Single mutations in a minibinder against a Lactiplantibacillus HicB family antitoxin

The target was the type II toxin-antitoxin system HicB family antitoxin from Lactiplantibacillus.

Target sequence: MLVSYPALFYYDSSESVPFFITFPDFKNSSTQGKNVTDAMAMATDWLGINGADYLENGHMIPAPSALAVISLKQNNPYPNDLHYDSEQSFKSMVLVDLEAYLNGKTKVQKKLSQFRSR

Starting binder sequence: MLVMIVEINGNKFEITIRPTAKPIDLRQIFRLFFIKVLEIGDKELIERFLEKVAKIDPEYAEKLRKKV

Backbone model:
Amino acid sequence: MLVSYPALFYYDSSESVPFFITFPDFKNSSTQGKNVTDAMAMATDWLGINGADYLENGHMIPAPSALAVISLKQNNPYPNDLHYDSEQSFKSMVLVDLEAYLNGKTKVQKKLSQFRSR
Amino acid sequence: MLVMIVEINGNKFEITIRPTAKPIDLRQIFRLFFIKVLEIGDKELIERFLEKVAKIDPEYAEKLRKKV
Repeated sequence: MLVSYPALFYYDSSESVPFFITFPDFKNSSTQGKNVTDAMAMATDWLGINGADYLENGHMIPAPSALAVISLKQNNPYPNDLHYDSEQSFKSMVLVDLEAYLNGKTKVQKKLSQFRSR
Repeated sequence: MLVMIVEINGNKFEITIRPTAKPIDLRQIFRLFFIKVLEIGDKELIERFLEKVAKIDPEYAEKLRKKV
């Protein structure tokens, strides 16, 4: 099942891992990337892992926002604490096949349950 | 890829951690999520979050605890 969601890629060269990545349609979403390519790969994995988790638990996955209606400024989840270089930061749609992440098809998904808290 | 999930009363906090991530590389994620945890103000959630951080970076968990 192919899905796509907008993500925000906040760049700050003062951080040890300069890209901080959020998905506005998901509460408290976060991942990181060392560069643009790594950040896109981390964003894809985040979306695959968390999107598949919604389906496996019988939850409705959030509807994706259009890329045009989100922005780094308006959708900054930490407006007083997340600083970024607007020229190196960007927004992009992230595409993933959720089928590839279902039912523990990846070794990463098997470790998800080790960190869940009730 | 490891995901740290803390959930109390429907408040979820999810991060994705690469298998090779060093504890110090994660400090920005921990700091920013801690801001959201403090905004909720649930003392049990705060302690559970700090316990999860301490399993990965015990020194930084103590630095966060002192900011409360």

All structures were predicted, and each binding outcome was computed from the modelled interface rather than measured.

Step 1 changed lysine 52 to arginine in the binder's second helix, where the lysine only grazed target Phe115, Arg116 and Ser117. The calculation strongly disfavored the mutation, and the starting design remained the parent sequence, the one on which the next variant was built. The variant could not be placed reliably on the target, so its contacts offered no explanation for the cost of such a conservative exchange.

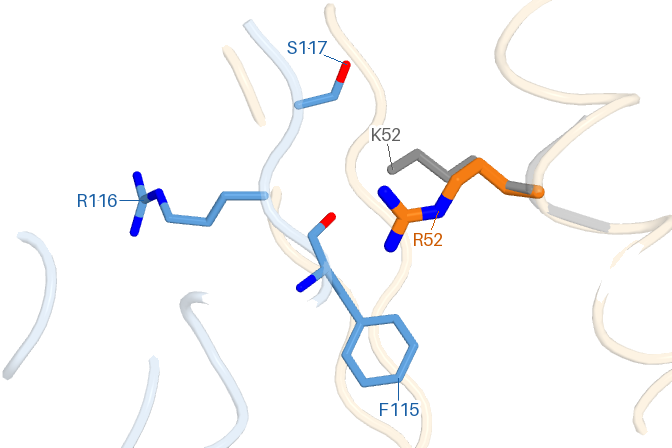
Lysine 52 (gray) to arginine (orange), overlaid on the parent's pose, with target Phe115, Arg116 and Ser117 in blue. Here and below, any dashes link polar atoms that lie close in one sampled model; only those that persist from model to model count as bonds in the text.

Step 2 changed isoleucine 24 to lysine in the binder's first helix, at a position in faint contact with target Ser16. This mutation was expected to help and entered the parent sequence. The backbone of Lys24 formed a hydrogen bond to Ser16. Elsewhere, binder Val3 met target Ile49 and binder Glu14 gained hydrogen bonds to target Ser30 and Asn50, while binder Lys12 lost its backbone bond to target Asn28. The benefit may have come from a small resettling of the interface, since the new charge found no partner.

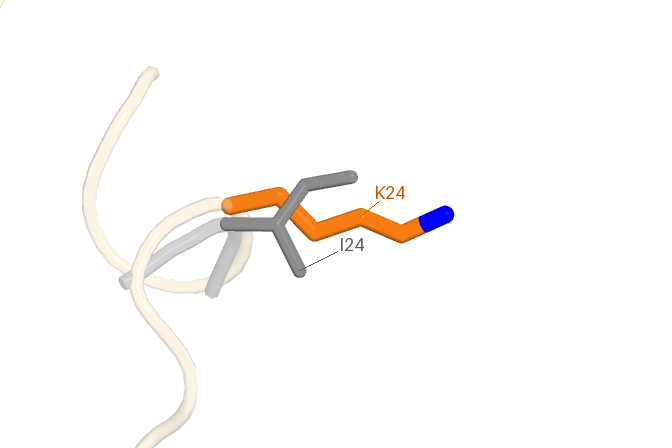
Isoleucine 24 to lysine, with no target residue near enough to be drawn.

Step 3 changed proline 19 to tryptophan at a binder loop position with no persistent target contact. It was expected to hurt severely and was discarded. No dependable binding arrangement emerged. Proline restricts the backbone, so the loop may have needed that stiffness or lacked room for a bulky indole ring.

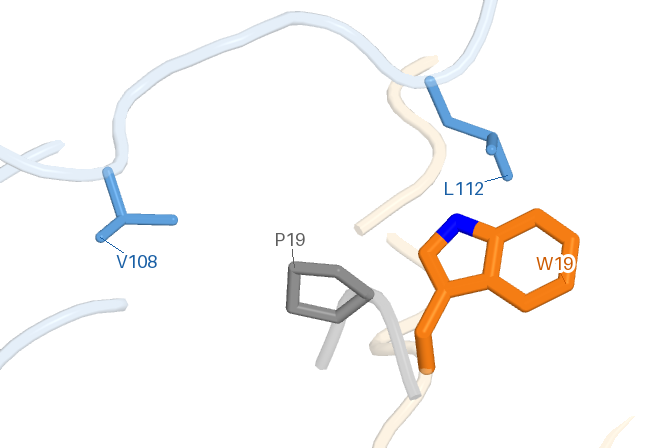
Proline 19 to tryptophan, overlaid on the parent's pose, with target Val108 and Leu112.

In step 4, the mutation was aspartate 25 to glutamine in the binder's first helix. The aspartate hydrogen-bonded to target Ser16, rested against Val17 and bonded through its backbone to Gln32. The calculation was essentially indifferent, and the parent sequence stood. Glutamine kept the latter two contacts but lost the bond to Ser16, suggesting that neither this bond nor the negative charge contributed much.

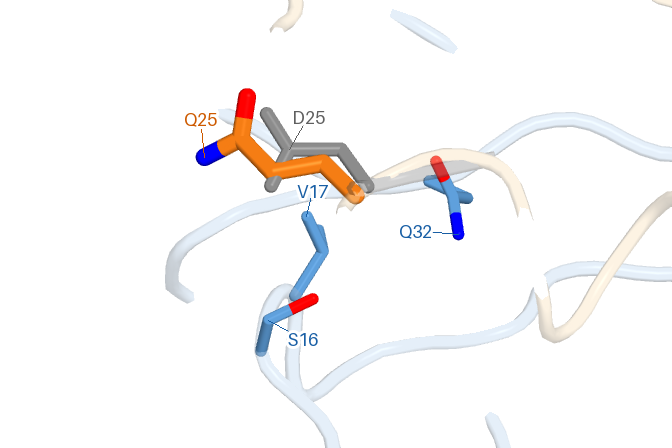
Aspartate 25 to glutamine, with target Ser16, Val17 and Gln32.

Step 5 changed the neighboring leucine 26 to glutamate. The leucine made only marginal contact with target Gln32. The variant was heavily disfavored and was dropped, and its position on the target was uncertain. Because the leucine offered so little to the interface, it may have supported the binder's own hydrophobic packing, where a carboxylate would be costly.

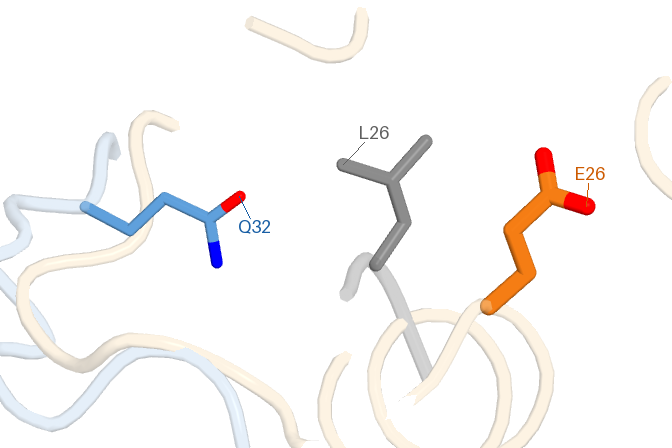
Leucine 26 to glutamate, overlaid on the parent's pose, with target Gln32.

Step 6 changed methionine 1 to arginine at the binder's amino terminus. The methionine lay against target Met42, Asp45 and Ile49 and shared a backbone hydrogen bond with Val108. The mutation was expected to hurt greatly and was not kept. The prediction gave no trustworthy complex. Although target Asp45 offered an opposite charge, Met42 and Ile49 probably made this patch better suited to a nonpolar side chain.

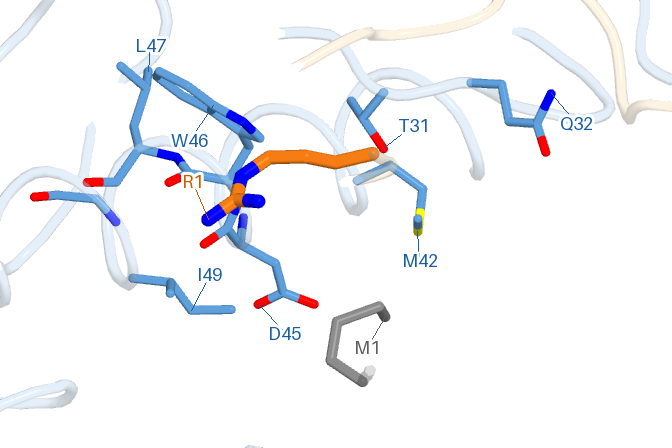
Methionine 1 to arginine, overlaid on the parent's pose, with target residues including Met42, Asp45, Trp46 and Ile49.

Step 7 changed glutamate 14 to serine in the binder's second strand. The glutamate paired its backbone with those of target Asn28 and Ser30 and hydrogen-bonded to Asn50. The calculation strongly favored serine, which was carried forward. Ser14 retained all of these bonds, settled against target Trp46 and made a backbone hydrogen bond to it. A small polar side chain probably let the strand fit closely beside the tryptophan while still satisfying Asn50.

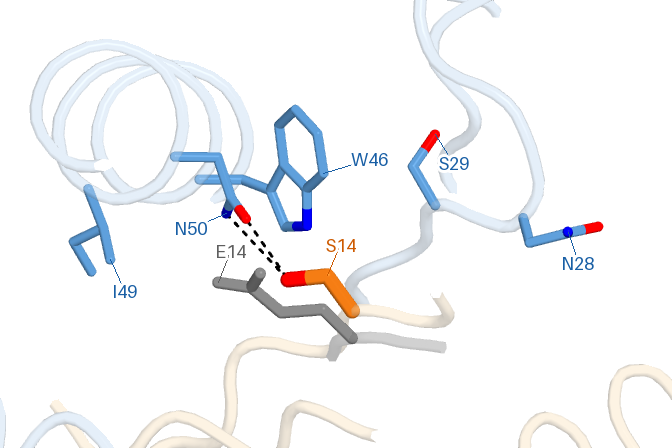
Glutamate 14 to serine, with target Asn28, Ser29, Trp46, Ile49 and Asn50.

Step 8 changed lysine 12 to arginine on the same strand, where the lysine formed a salt bridge with target Asp53. The mutation was favored and joined the parent sequence. Arg12 kept the bridge, hydrogen-bonded to target Asn50 and lay against Tyr54, although it also approached the like charge of Arg118. Binder Val3 gained contact with target Leu112, and binder Arg48 and Lys52 gained hydrogen bonds to target Ser117 and the Phe115 backbone, respectively. The broad, flat guanidinium group plausibly helped by engaging several neighbors on the target helix at once.

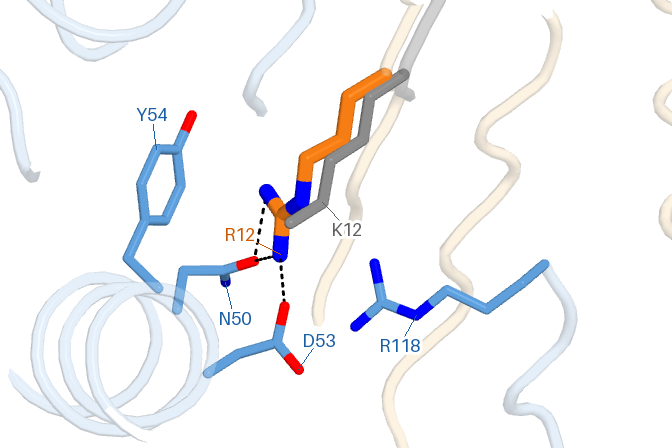
Lysine 12 to arginine, with target Asn50, Asp53, Tyr54 and Arg118.

Step 9 changed valine 3 to phenylalanine in the binder's first strand, where the valine touched target Ile49 and Leu112. This was expected to hurt, so valine stayed. Phenylalanine kept only the Ile49 contact, and the bonds from binder Arg48 and Lys52 to the target's carboxy-terminal tail disappeared, although binder Ile15 now met target Ser30. The ring may have been too large to let the tail lie in place.

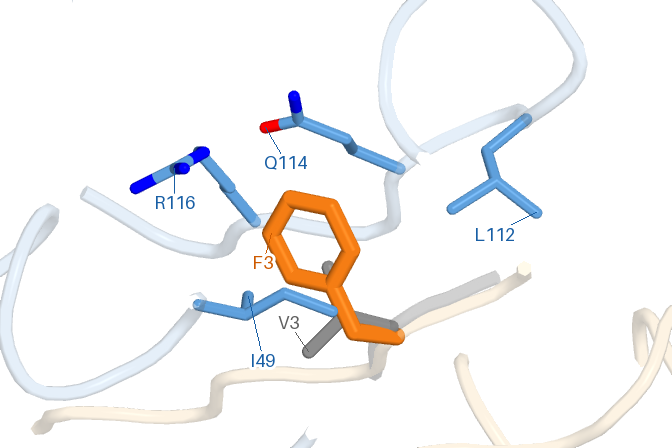
Valine 3 to phenylalanine, with target Ile49, Leu112, Gln114 and Arg116.

Step 10 changed binder lysine 52 to glutamate. In the current parent sequence, this lysine hydrogen-bonded to the backbone of target Phe115 and leaned on Ser117. The predicted effect was about neutral, and lysine was retained. Glu52 bonded to target Ser113 instead, and binder Met1 and Leu2 gained contacts with target Lys110. Losses included the salt bridge from binder Glu7 to target Arg118 and the bond from binder Arg48 to target Ser117. The tail appeared to exchange one set of contacts for another of similar value.

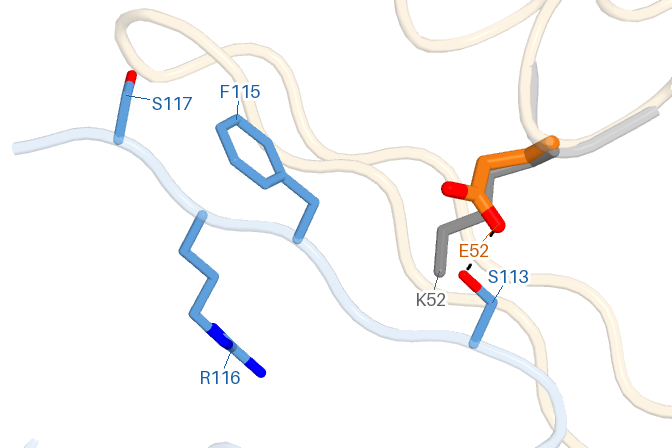
Lysine 52 to glutamate, with target Ser113, Phe115, Arg116 and Ser117.

In step 11, the mutation was glutamate 7 to leucine in the binder's first strand, where the glutamate paired with target Arg118. The calculation strongly disfavored it, and it was set aside. Leu7 only brushed target His59, Phe115 and Arg116, and binder Arg48 and Lys52 lost their hydrogen bonds to the tail. An acid here probably helped to hold that positively charged segment. The bridge alone may not explain the cost, since it had also vanished in step 10, where other contacts apparently compensated.

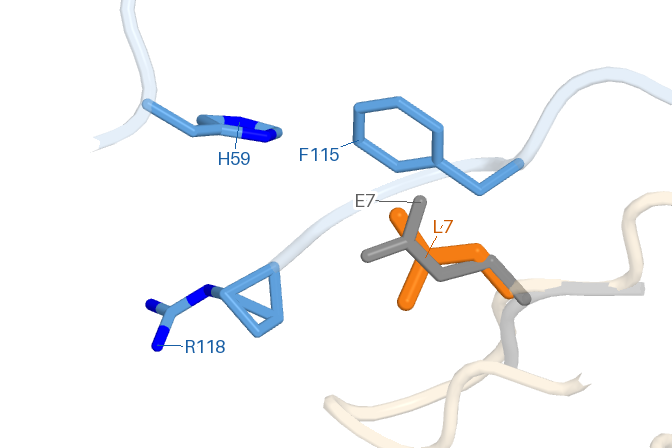
Glutamate 7 to leucine, with target His59, Phe115 and Arg118.

Step 12 changed phenylalanine 33 to tryptophan in the binder's first helix. The phenyl ring covered target Asn28, Ser29 and Ser30. The mutation was expected to hurt badly and was not adopted. Trp33 lost these contacts and made only a glancing one with target Tyr78. Binder Glu7 switched from target Arg118 to Arg116, and binder Arg48 and Lys52 lost their hydrogen bonds to the tail. The double ring was probably too large for the space over the target strand.

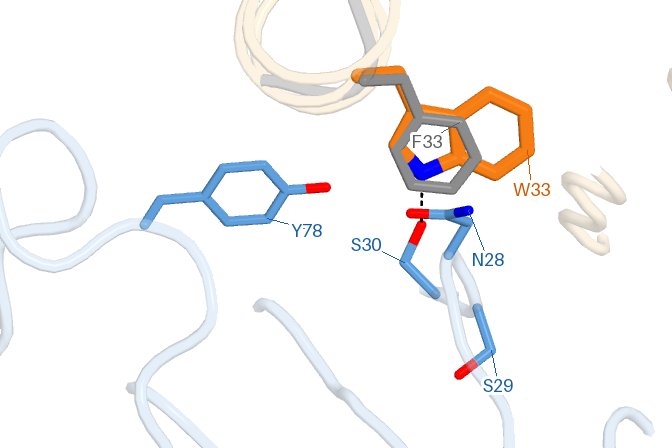
Phenylalanine 33 to tryptophan, with target Asn28, Ser29, Ser30 and Tyr78.

Step 13 changed phenylalanine 13 to histidine in the binder's second strand, where the ring rested on target Asn28. The variant was strongly disfavored, leaving the parent sequence unchanged. His13 kept that contact and added a hydrogen bond to Asn28, but the binder shifted on the target. Despite some new packing elsewhere, binder Ser14 lost its backbone pairing with target Asn28, and binder Val3 and Glu7 lost contacts with the tail. A hydrophobic ring here may have kept the strand aligned, a role the added bond could not replace.

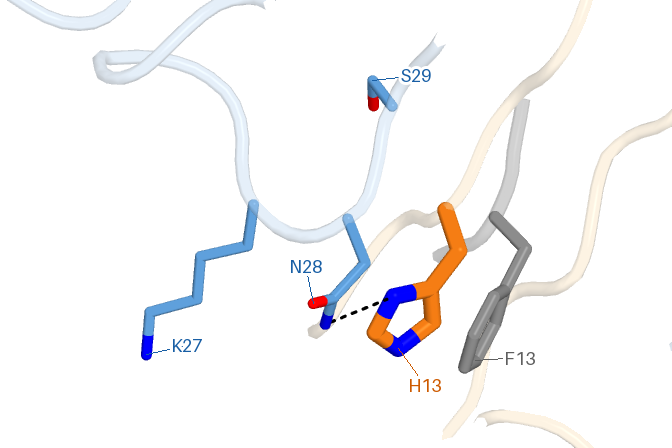
Phenylalanine 13 to histidine, with target Lys27, Asn28 and Ser29.

Step 14 changed binder serine 14 to asparagine. The serine paired with the target backbone at Asn28 and Ser30, sat against Trp46 and made hydrogen bonds to Trp46 and Asn50. The calculation disfavored the mutation, and serine remained. Asn14 preserved most contacts but lost the backbone bond to Trp46. Binder Thr16 and Ile29 also lost contacts with target Thr31, and binder Glu7 lost its salt bridge. Together with the result for glutamate, this suggested a tight site where polarity was not enough without small size.

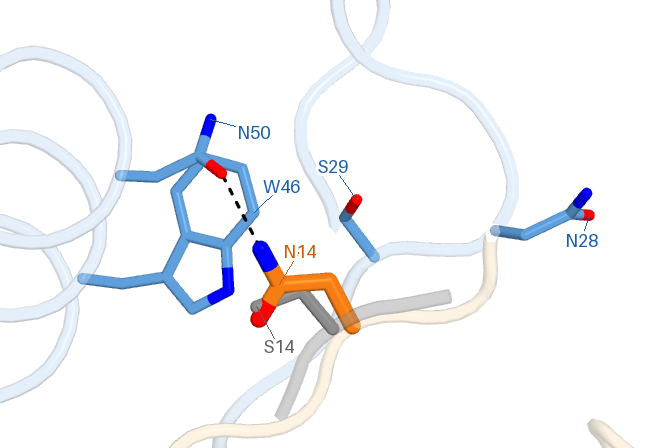
Serine 14 to asparagine, with target Asn28, Ser29, Trp46 and Asn50.

Step 15 changed isoleucine 17 to alanine in the binder's second strand, where the isoleucine scarcely reached target Met42. The mutation was expected to help and became part of the parent sequence. Ala17 made only slight contact with target Thr31 and Met42, and binder Arg31 lost its salt bridge to target Glu15. These contacts did not explain the gain.

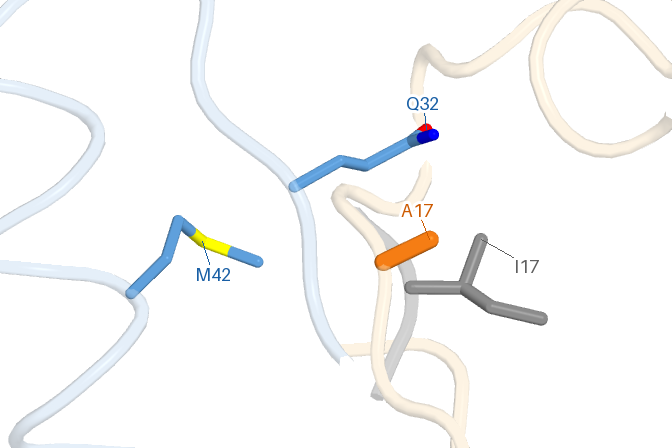
Isoleucine 17 to alanine, with target Gln32 and Met42.

Step 16 changed leucine 32 to glutamate in the binder's first helix. The leucine nestled among target Phe20, Tyr78, Asp81 and Leu82. The variant was disfavored and was not carried forward. Glu32 touched the same residues but put its negative charge near Asp81, in otherwise largely hydrophobic surroundings. That mismatch probably outweighed the salt bridges gained between binder Arg31 and target Glu15 and Asp81.

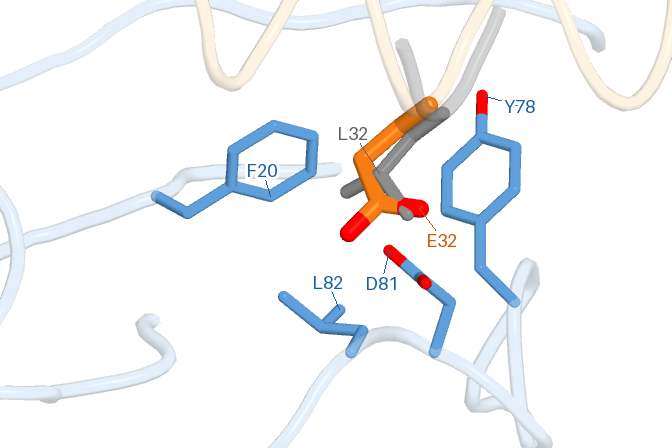
Leucine 32 to glutamate, with target Phe20, Tyr78, Asp81 and Leu82.

Step 17 changed isoleucine 35 to valine one turn along the same helix, where the isoleucine lay against target Asp81. It made no appreciable difference to the calculation, and isoleucine was kept. The shorter valine hardly reached Asp81, which suggested that this contact mattered little.

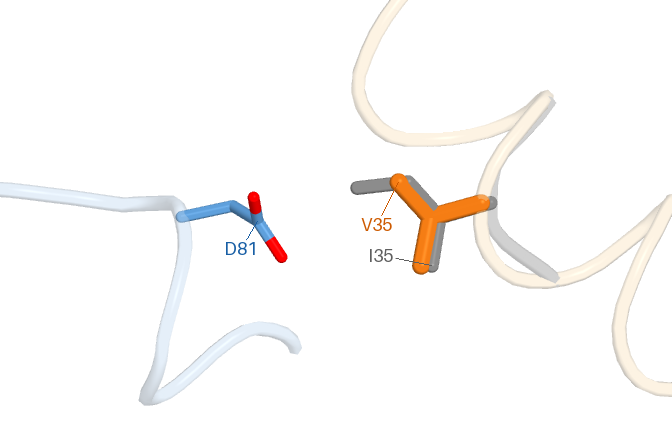
Isoleucine 35 to valine, with target Asp81.

In step 18, the mutation was arginine 18 to valine in the loop after the binder's second strand. The arginine formed a salt bridge with target Asp38 and ran alongside Met42. The change was expected to hurt substantially and was rejected. Val18 still touched Met42 but could not form the bridge, and binder Met1 lost contact with target Ile49. Binder Arg31 regained its bridge to target Glu15, but this apparently could not make up for the charge pair at Asp38.

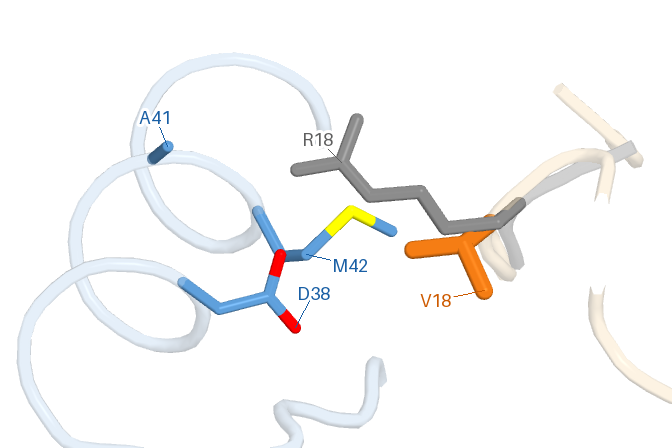
Arginine 18 to valine, with target Asp38, Ala41 and Met42.

Step 19 changed binder phenylalanine 33 to histidine, where the phenyl ring still lay over target Asn28, Ser29 and Ser30. The calculation showed no clear preference, so the parent sequence was retained. His33 kept these contacts, reached target Tyr78 and hydrogen-bonded to Ser30 and Tyr78. Among other changes, binder Ile35 met target Tyr78, while binder Ile29 left target Ser30 and binder Glu7 lost its bridge. A single ring seemed to fit where tryptophan had not, with the new bonds perhaps offset by those losses or by the cost of burying polar atoms.

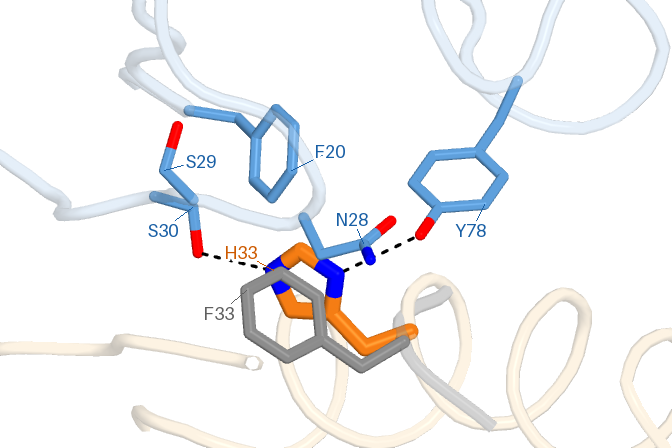
Phenylalanine 33 to histidine, with target Phe20, Asn28, Ser29, Ser30 and Tyr78.

The best design overall combined isoleucine 24 to lysine, glutamate 14 to serine, lysine 12 to arginine and isoleucine 17 to alanine. The calculation strongly favored it over the starting design, and its interface was predicted with confidence.

Final binder sequence: MLVMIVEINGNRFSITARPTAKPKDLRQIFRLFFIKVLEIGDKELIERFLEKVAKIDPEYAEKLRKKV

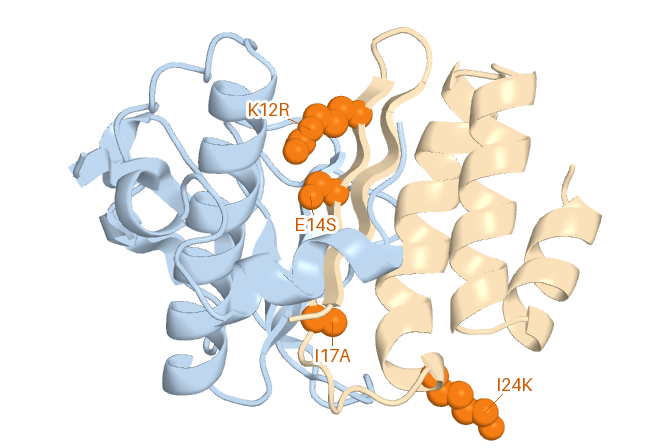
The whole final complex, with the target in pale blue, the binder in pale orange and the side chains that differ from the start as orange spheres.

For this target, the predictions favored a binder strand that paired with the target backbone at Asn28 and Ser30 through binder positions 14 and 16. Along that strand they preferred a small polar serine at 14 beside target Trp46, phenylalanine at 13 and, for unclear reasons, alanine at 17. Arginines were favored at both ends, with binder Arg12 facing target Asp53 and Tyr54, and binder Arg18 facing target Asp38. On the binder's first helix, they favored a nonpolar leucine at 32 against target Phe20 and Tyr78, a single ring at 33, and lysine over isoleucine at 24. Near the binder's amino terminus, methionine at 1 and a compact valine at 3 suited the patch around target Ile49, while glutamate at 7 complemented the basic tail.

The predictions argued against extra bulk at binder positions 3, 14 and 33, charged replacements for Met1, Leu26 and Leu32, nonpolar replacements for Glu7 and Arg18, histidine at 13 and tryptophan in place of Pro19. Binder positions 25 and 35 tolerated modest changes. Position 52 accepted glutamate in one parent sequence but not arginine in another, so it supported no simple rule. Added hydrogen bonds or salt bridges did not by themselves improve predicted binding, and the favored design was one that kept its strand pairing intact while matching the size and charge of its side chains to each site.